Side-chain swaps in a nanobody against a HicB antitoxin

The target is a bacterial antitoxin of the HicB family, part of a type II toxin-antitoxin system, and the chain shown may be just one domain of it.

Target sequence: MKNSSSSKYEIIIYWDNQDNIFVAEVPDLPGCSAHGKTQVAAVQNVNDAVELWLETAHKFGDEIPQPRRHQLAA

The site runs along a helical face from A41 to F60, takes in I21 and the strand from S33 to G36, and reaches loop residues that include G31, K37 and D62. The binder is a nanobody, numbered sequentially along its chain rather than by an antibody scheme.

Starting binder: QVQLQESGGGLVQAGGSLRLSCAASGTDFFILYSGWYRQAPGKEREFVAAIWRGGKTYYADSVKGRFTISRDNAKNTVYLQMNSLKPEDTAVYYCAVHAIDLDTPSLYLYWGQGTQVTVSS

A model of the two together, with the target as the first chain:
């Protein structure tokens, strides 16, 4: 079980040219993403999305993936 | 701010079908997670079905195999297809969405006004 709702999951942020908005995605949590008009907003919103994702997974008995460890490219 | 409007309720005989719709309107929002809940007279509101923006779904055991939740992202609308209806399905059905307000970054929960479904035996 995770020791916090926002936990240690990696977040990837990028600009979406079609919607003109920042997107934050959580690769280890399938379908967990959020938008924001700024990078900071996208991170804040995806943290809320992570909390909801984990709460929902727990409620319905889904497995909760462990956070991957980030490895820098050599 | 997001407003939700349910439609598609009504009176139907047991074994029949209904399709509920919930249309979200407003400015600058992003829906993450949508669901249907129901409340019969004298009972607590109970979960029926939910769907993530990405398509993952959940169902209450009592409706699994009979109800199908779906969503049209372009129309900001979530649907509940209800087949093989039973008198026990009689309730007011509420739409609920978890949506991000893009102007005031936060995740909010919005509820619709409800639509009555009555299944006669």
């Amino acid at each position: 079980m995770k020791n916090s709702s926002s936990s240690k999951y990696e977040i990837i942020i990028y600009w979406d040219n079609q919607d003109n908005i920042f997107v934050a995605e959580v690769p280890d949590l399938p379908g967990c993403s959020a938008h924001g008009k700024t990078q900071v907003a996208a991170v804040q919103n995806v943290n809320d999305a992570v909390e909801l994702w984990l709460e929902t997974a727990h409620k319905f008995g889904d497995e909760i993936p462990q956070p991957r460890r980030h490895q820098l490219a050599a | 701010q997001v407003q939700l409007q349910e439609s598609g309720g009504g009176l139907v005989q047991a074994g029949g079908s209904l399709r509920l719709s919930c249309a979200a309107s407003g400015t600058d929002f992003f829906i993450l997670y949508s669901g249907w809940y129901r409340q019969a007279p004298g009972k607590e509101r109970e979960f029926v079905a939910a769907i993530w923006r990405g398509g993952k779904t959940y169902y209450a055991d009592s409706v699994k195999g009979r109800f199908t939740i779906s969503r049209d992202n372009a129309k900001n609308t979530v649907y509940l297809q209800m087949n093989s209806l039973k008198p026990e399905d009689t309730a007011v059905y509420y739409c609920a969405v978890h949506a991000i307000d893009l102007d005031t970054p936060s995740l909010y929960l919005y509820w619709g006004q409800g639509t009555q479904v009555t299944v006669s035996s």

All structures and outcomes here are computed predictions, not experimental measurements. Each mutant is compared with the parent, meaning the best design up to that point.

What happens when the binder's CDR1 takes the swap L32F? The mutant scores far below the parent and is dropped. Leucine lies against the target's A49, whereas with phenylalanine the binder cannot be placed reliably. The space over that small helical residue probably fits a branched side chain but not a rigid ring.

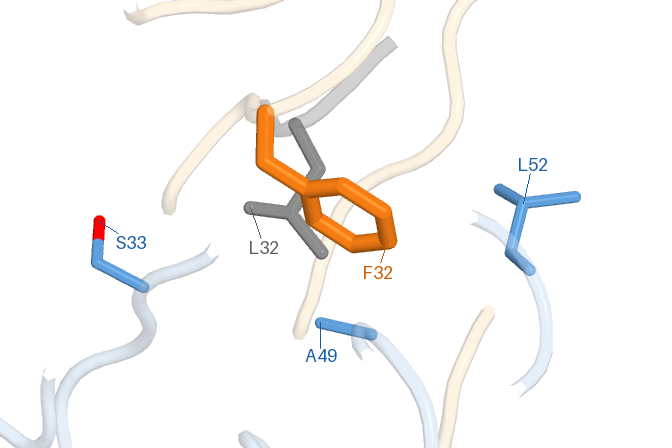
L32F near the target's S33, A49 and L52, with the old side chain gray, the new one orange and target residues blue. Each close-up shows one of several predicted models, with close polar atoms joined by dashes; some don't hold up in repeat predictions, and the text doesn't count them.

How does R53D, in the binder's CDR2, fare? It outperforms the parent in silico and is carried forward. Neither arginine nor aspartate keeps a steady hold on the target, so contacts do not explain the gain. A change in overall charge or loop shape is possible, but only a guess.

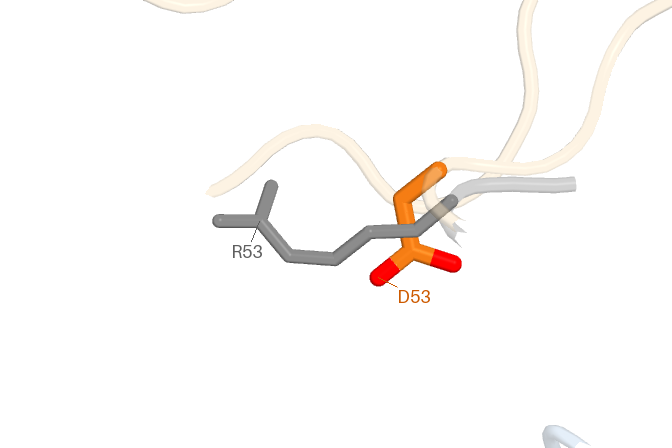
The binder's R53D swap, with no target residue close enough to be drawn.

What does F30M do in the binder's CDR1? It scores about level with the parent, which stays. Phenylalanine rests on the target's H35, and methionine covers both H35 and A34, while the binder's L107 loses its backbone hydrogen bond to the target's D48. A flexible hydrophobic chain seems able to stand in for the ring on this strand.

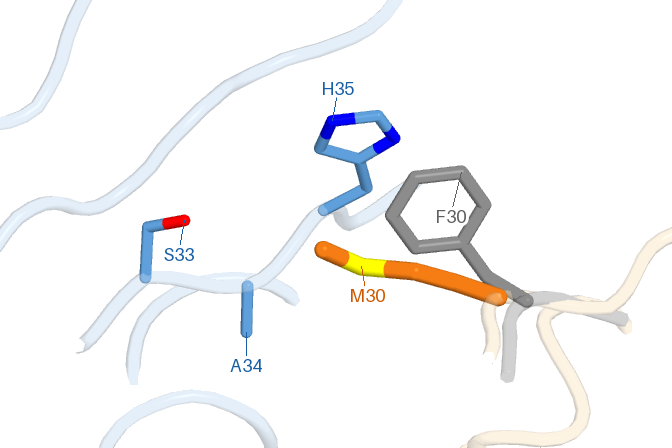
F30M beside the target's S33, A34 and H35.

And the CDR2 swap W52M? The modelled interface is about as good as before, so the parent is kept. The binder's tryptophan spans the target's L52, W53 and T56, and methionine retains W53 and T56. The binder's L32 picks up the target's L52, although its Y33 loses the helix. Methionine is apparently large and greasy enough to serve here.

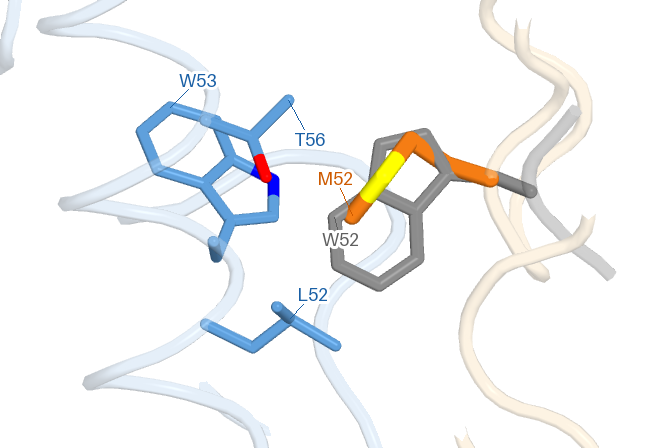
W52M with the target's L52, W53 and T56.

Where does L107F, in the binder's CDR3, land? Far below the parent, and it is discarded. Phenylalanine still meets the target's D48 and L52, but the backbone hydrogen bond to D48 goes, as does the contact of the binder's W52 with the target's T56. F30M loses the same bond at no evident cost, so a poorly fitting ring may be the larger problem.

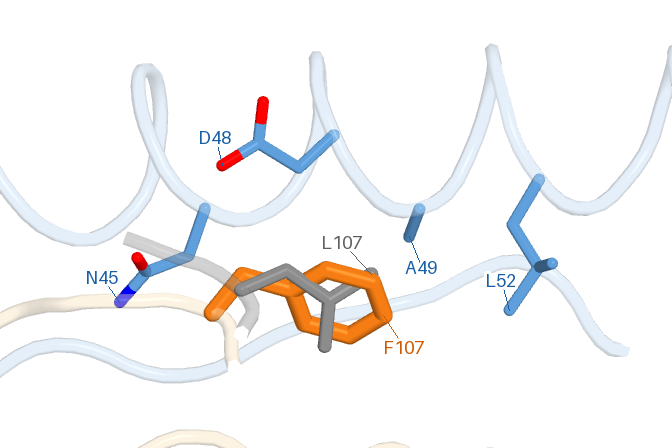
L107F among the target's N45, D48, A49 and L52.

What comes of P105N in the same loop? The modelled interface improves, and this mutant becomes the parent. Proline meets only the target's A41; asparagine keeps that contact and also lies against the target's N45, hydrogen bonding to it. The binder's S106 gives up its backbone bond to N45, and its F30 spreads onto the target's S33 and A34. The pairing of amide side chains plausibly drives the gain.

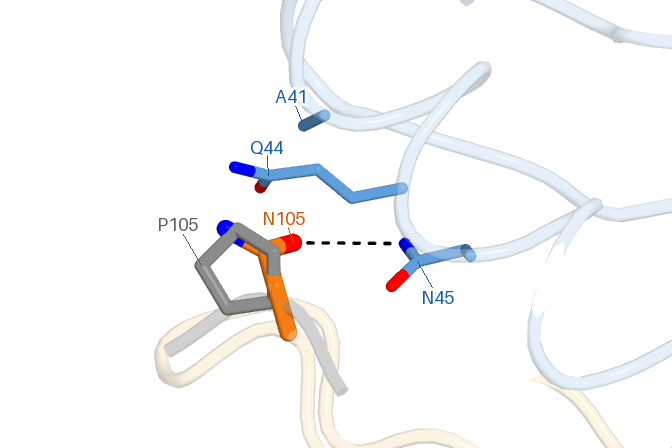
P105N beside the target's A41, Q44 and N45.

How does N105A compare with this parent? It is expected to be a weaker binder, so asparagine stays. Alanine still touches the target's A41 but neither reaches N45 nor has a side-chain group to bond with it. This supports the idea that asparagine contributes something beyond removing the proline.

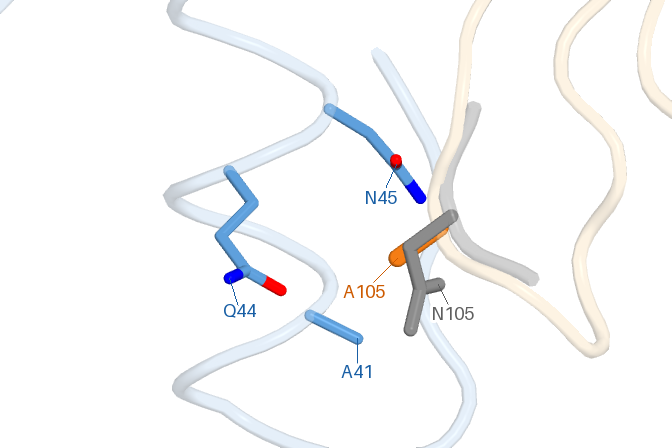
N105A with the target's A41, Q44 and N45.

What if Y33L in CDR1 and G55V in CDR2 are made together? The mutant scores above the parent, and both swaps are kept. The binder's tyrosine lies on the target's L52 and T56, which leucine only grazes, while the new valine brushes the target's P30 and G31. The binder's L32 and L107 gain contact with the target's L52, and its W52 gains a hydrogen bond to the G31 backbone. The benefit may come from neighbours settling in, but neither swap can be credited alone.

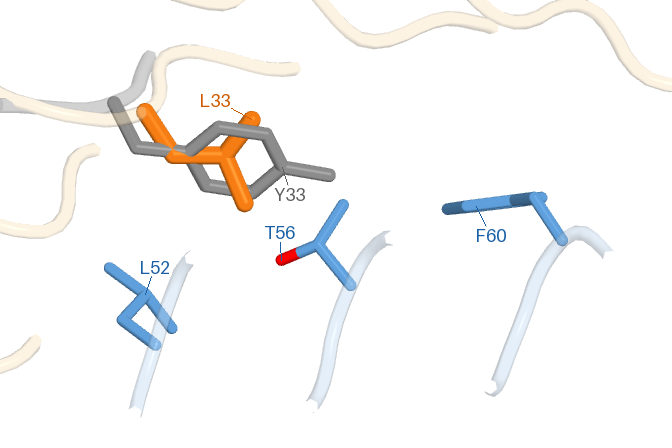
Y33L near the target's L52, T56 and F60.

What follows from pairing Y58R in CDR2 with L107G in CDR3? The design underperforms badly in silico and is set aside. In the parent, the binder's tyrosine covers the target's T56, F60 and D62 and hydrogen bonds to D62, while its leucine covers D48 and L52. The mutant has no dependable binding arrangement. Arginine could in principle pair with D62, but losing the ring, the leucine or both seems to matter more.

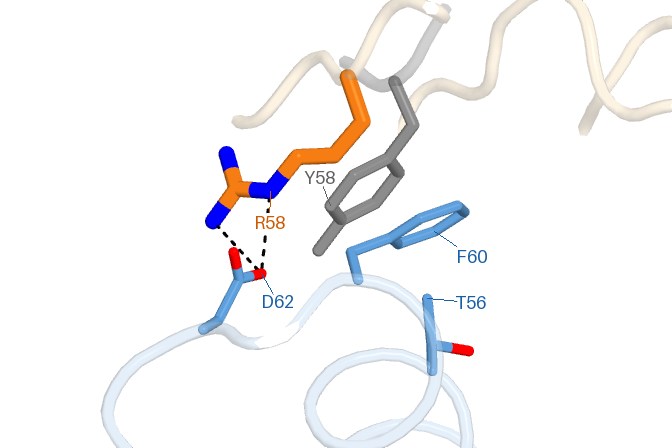
Y58R with the target's T56, F60 and D62.

How does the model judge D103E in the binder's CDR3? Its score hardly moves, and aspartate is retained. Both acids form a salt bridge with the target's K37, whose long, flexible side chain can presumably adjust to the extra methylene.

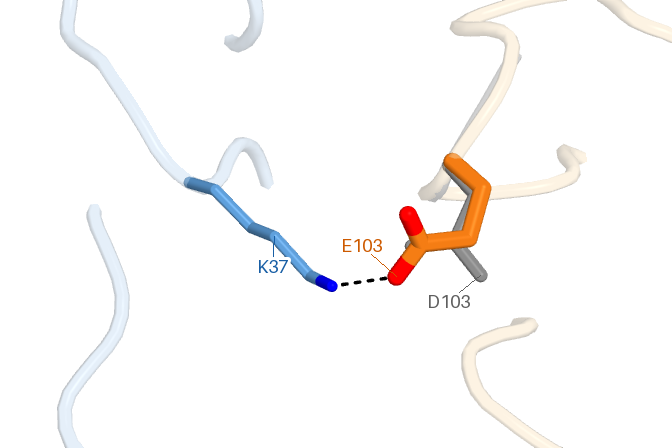
D103E beside the target's K37.

What is the effect of W52G on the binder? The modelled interface deteriorates sharply, and the parent stands. Tryptophan now lies across the target's G31, L52 and W53 and hydrogen bonds to the G31 backbone; with glycine, no reliable placement emerges. Since methionine is tolerated in an earlier parent, the likely need is for hydrophobic bulk between loop and helix.

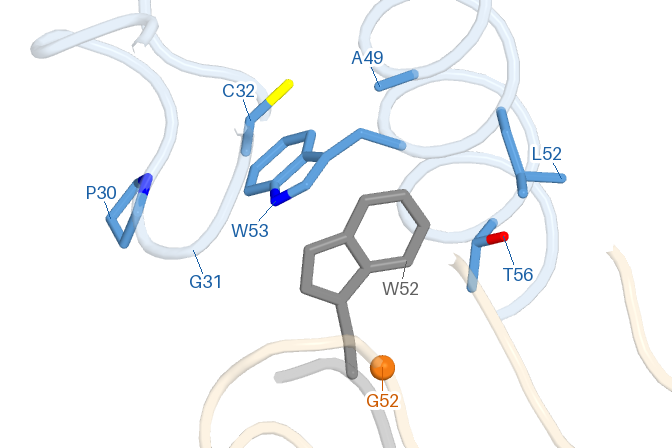
W52G among the target's P30, G31, C32, A49, L52, W53 and T56.

How do F29Y in CDR1 and W52F perform as a pair? They score below the parent and are not kept. The binder's position 29 has no lasting target contact with either ring. Phenylalanine at 52 holds the target's L52 and W53 but loses G31, having no ring NH to donate a hydrogen bond. That may be the cost, though an indirect effect of F29Y cannot be excluded.

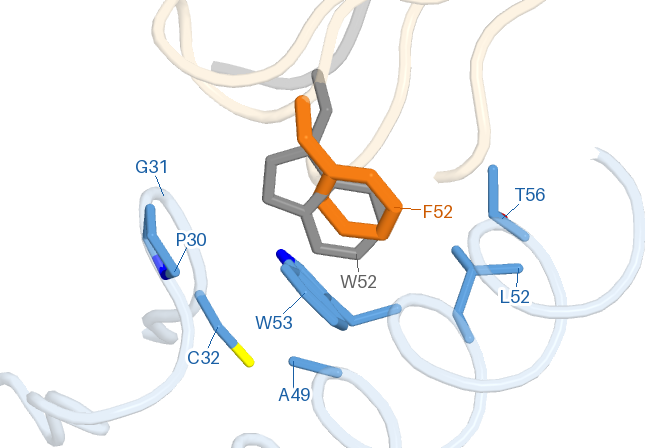
W52F with the target's P30, G31, C32, A49, L52, W53 and T56.

What about N105P, which restores the starting residue in CDR3? This mutant underperforms the parent in silico and is dropped. Proline only skims the target's A41, Q44 and N45, and the side-chain hydrogen bond to N45 disappears. The preference for asparagine therefore persists with the binder's L33 and V55 in place.

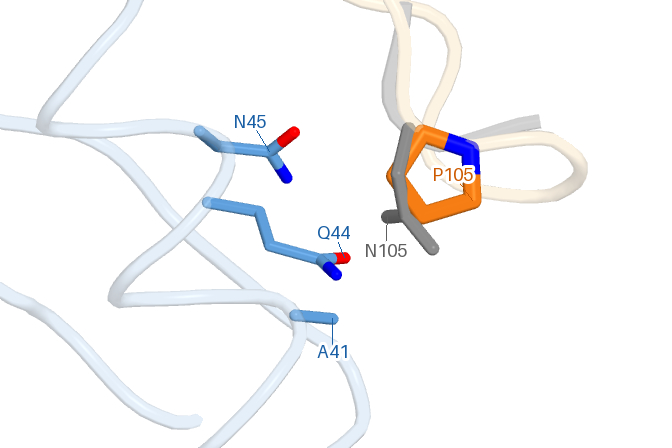
N105P near the target's A41, Q44 and N45.

Now what of W52F combined with D53S? The result is roughly a tie, leaving the parent unchanged. The binder's phenylalanine touches the target's G31, L52 and W53 without tryptophan's hydrogen bond. Serine, replacing an aspartate that scarcely reaches G31, sits against that residue and bonds to its backbone. It may be taking over the lost role, though neither swap is tested alone.

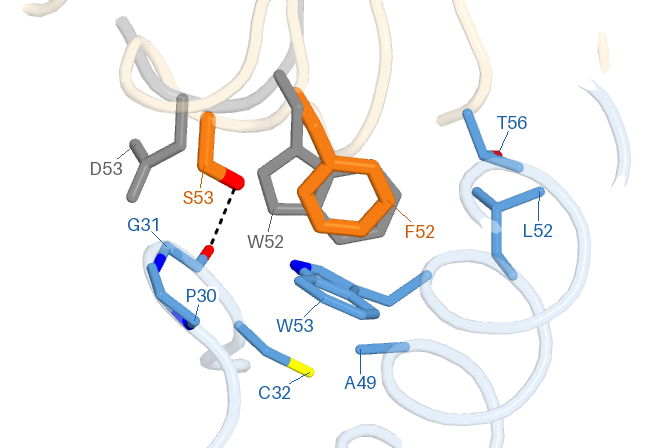
W52F and D53S with the target's P30, G31, C32, A49, L52, W53 and T56.

How does the binder respond to F30D together with Y58D? It is predicted to bind more weakly, and neither swap is adopted. Aspartate at 30 hydrogen bonds to the side chain and backbone of the target's H35 but gives up S33 and A34. Aspartate at 58 keeps the target's F60, loses T56, and puts a negative charge near D62 where tyrosine offered a hydrogen bond. Lost surface and repulsion are both plausible causes.

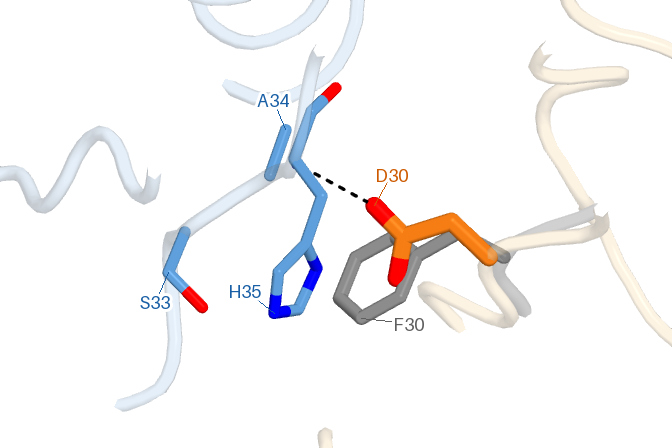
F30D beside the target's S33, A34 and H35.

Where does the binder stand with W52Y and the CDR3 swap I100R? It scores far below the parent, which is retained. The binder's tryptophan bridges the target's G31 and helix, and its isoleucine rests on N45, but the mutant cannot be positioned with confidence. Phenylalanine can be accommodated at 52, so tyrosine's hydroxyl or the long, charged arginine may be at fault; this pair cannot tell us which.

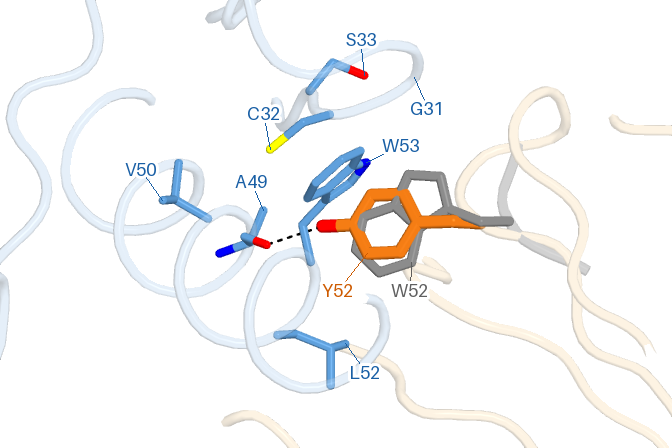
W52Y among the target's G31, C32, S33, A49, V50, L52 and W53.

What does D53S give alongside H98V in CDR3? The modelled interface deteriorates, so both are left behind. Serine again bonds to the target's G31 backbone, and valine touches the target's L52 as histidine does. However, the binder's L102 loses the target's I21, and its L107 loses L52. The smaller valine might support CDR3 less well, but its effect is not isolated.

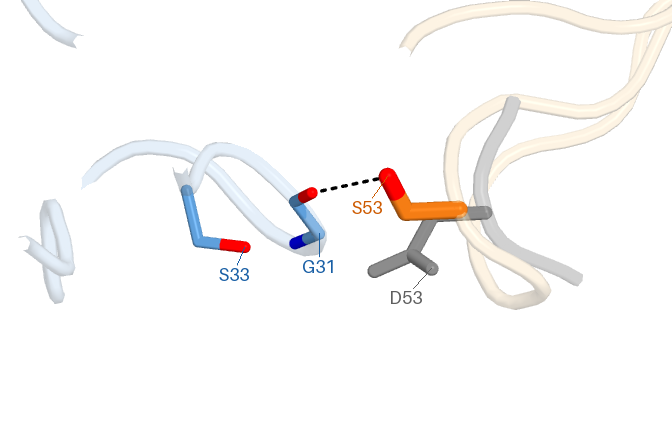
D53S near the target's G31 and S33.

And how does N105R turn out for the binder? It is expected to be a weaker binder than the parent and is not taken up. Arginine keeps the target's A41 but hydrogen bonds to Q44 instead of N45, and the binder's L102 slips off the target's I21. Like alanine and proline, it lacks the bond to N45, suggesting that the particular partner matters.

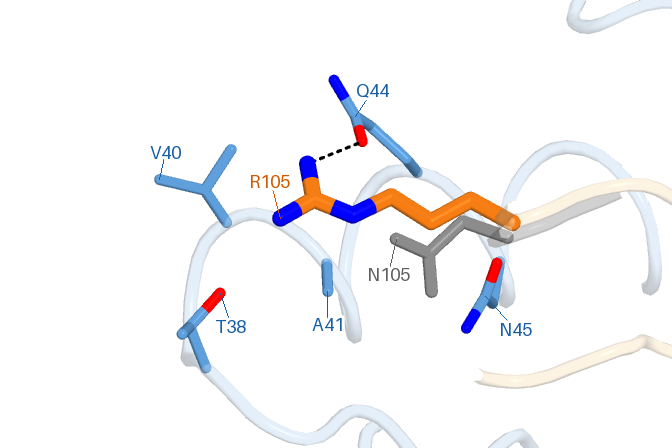
N105R with the target's T38, V40, A41, Q44 and N45.

The best design overall carries Y33L, R53D, G55V and P105N. It scores far above the starting binder, and its interface is predicted with confidence.

Final binder: QVQLQESGGGLVQAGGSLRLSCAASGTDFFILLSGWYRQAPGKEREFVAAIWDGVKTYYADSVKGRFTISRDNAKNTVYLQMNSLKPEDTAVYYCAVHAIDLDTNSLYLYWGQGTQVTVSS

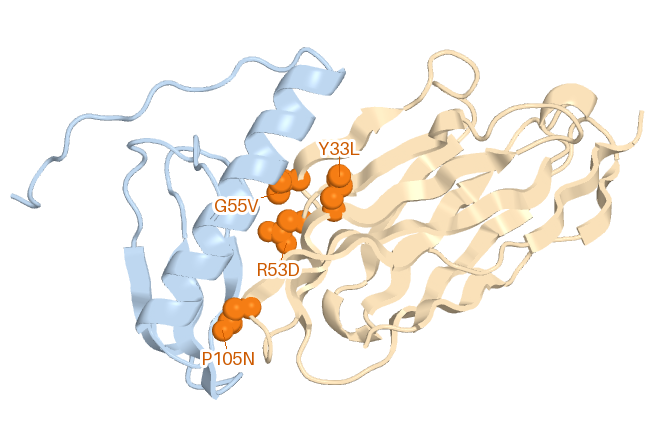
The whole final complex, with the target pale blue, the binder pale orange and the side chains that differ from the start as orange spheres.

Against this target, the predictions favor hydrophobic cover of the helix with well-placed polar contacts around it. The binder's L32 and L107 flank the target's L52, and phenylalanine is very costly at either position. Binder position 52 needs a large hydrophobic side chain, with tryptophan also bonding to the target's G31 backbone. At binder position 105, asparagine paired with the target's N45 beats proline, alanine and arginine.

Along the target's strand, phenylalanine or methionine serves at binder position 30, and either acid at 103 pairs with the target's K37, as the binder's D28 also does. At the other end, the binder's F47 and Y58 meet the target's F60, while its K56 and Y58 engage D62. The binder's H98, I100 and L102 complete the surface against the target's L52, N45, I21 and H35. Aspartate at binder position 53 is preferred to arginine, and L33 with V55 is favored as a pair, though these make little direct contact.

The predictions argue against emptying binder position 52 or adding rings at 32 and 107. Less certainly, since these swaps come only in pairs, they discourage charged replacements for the binder's F30, Y58 and I100, and shrinking its H98 or L107.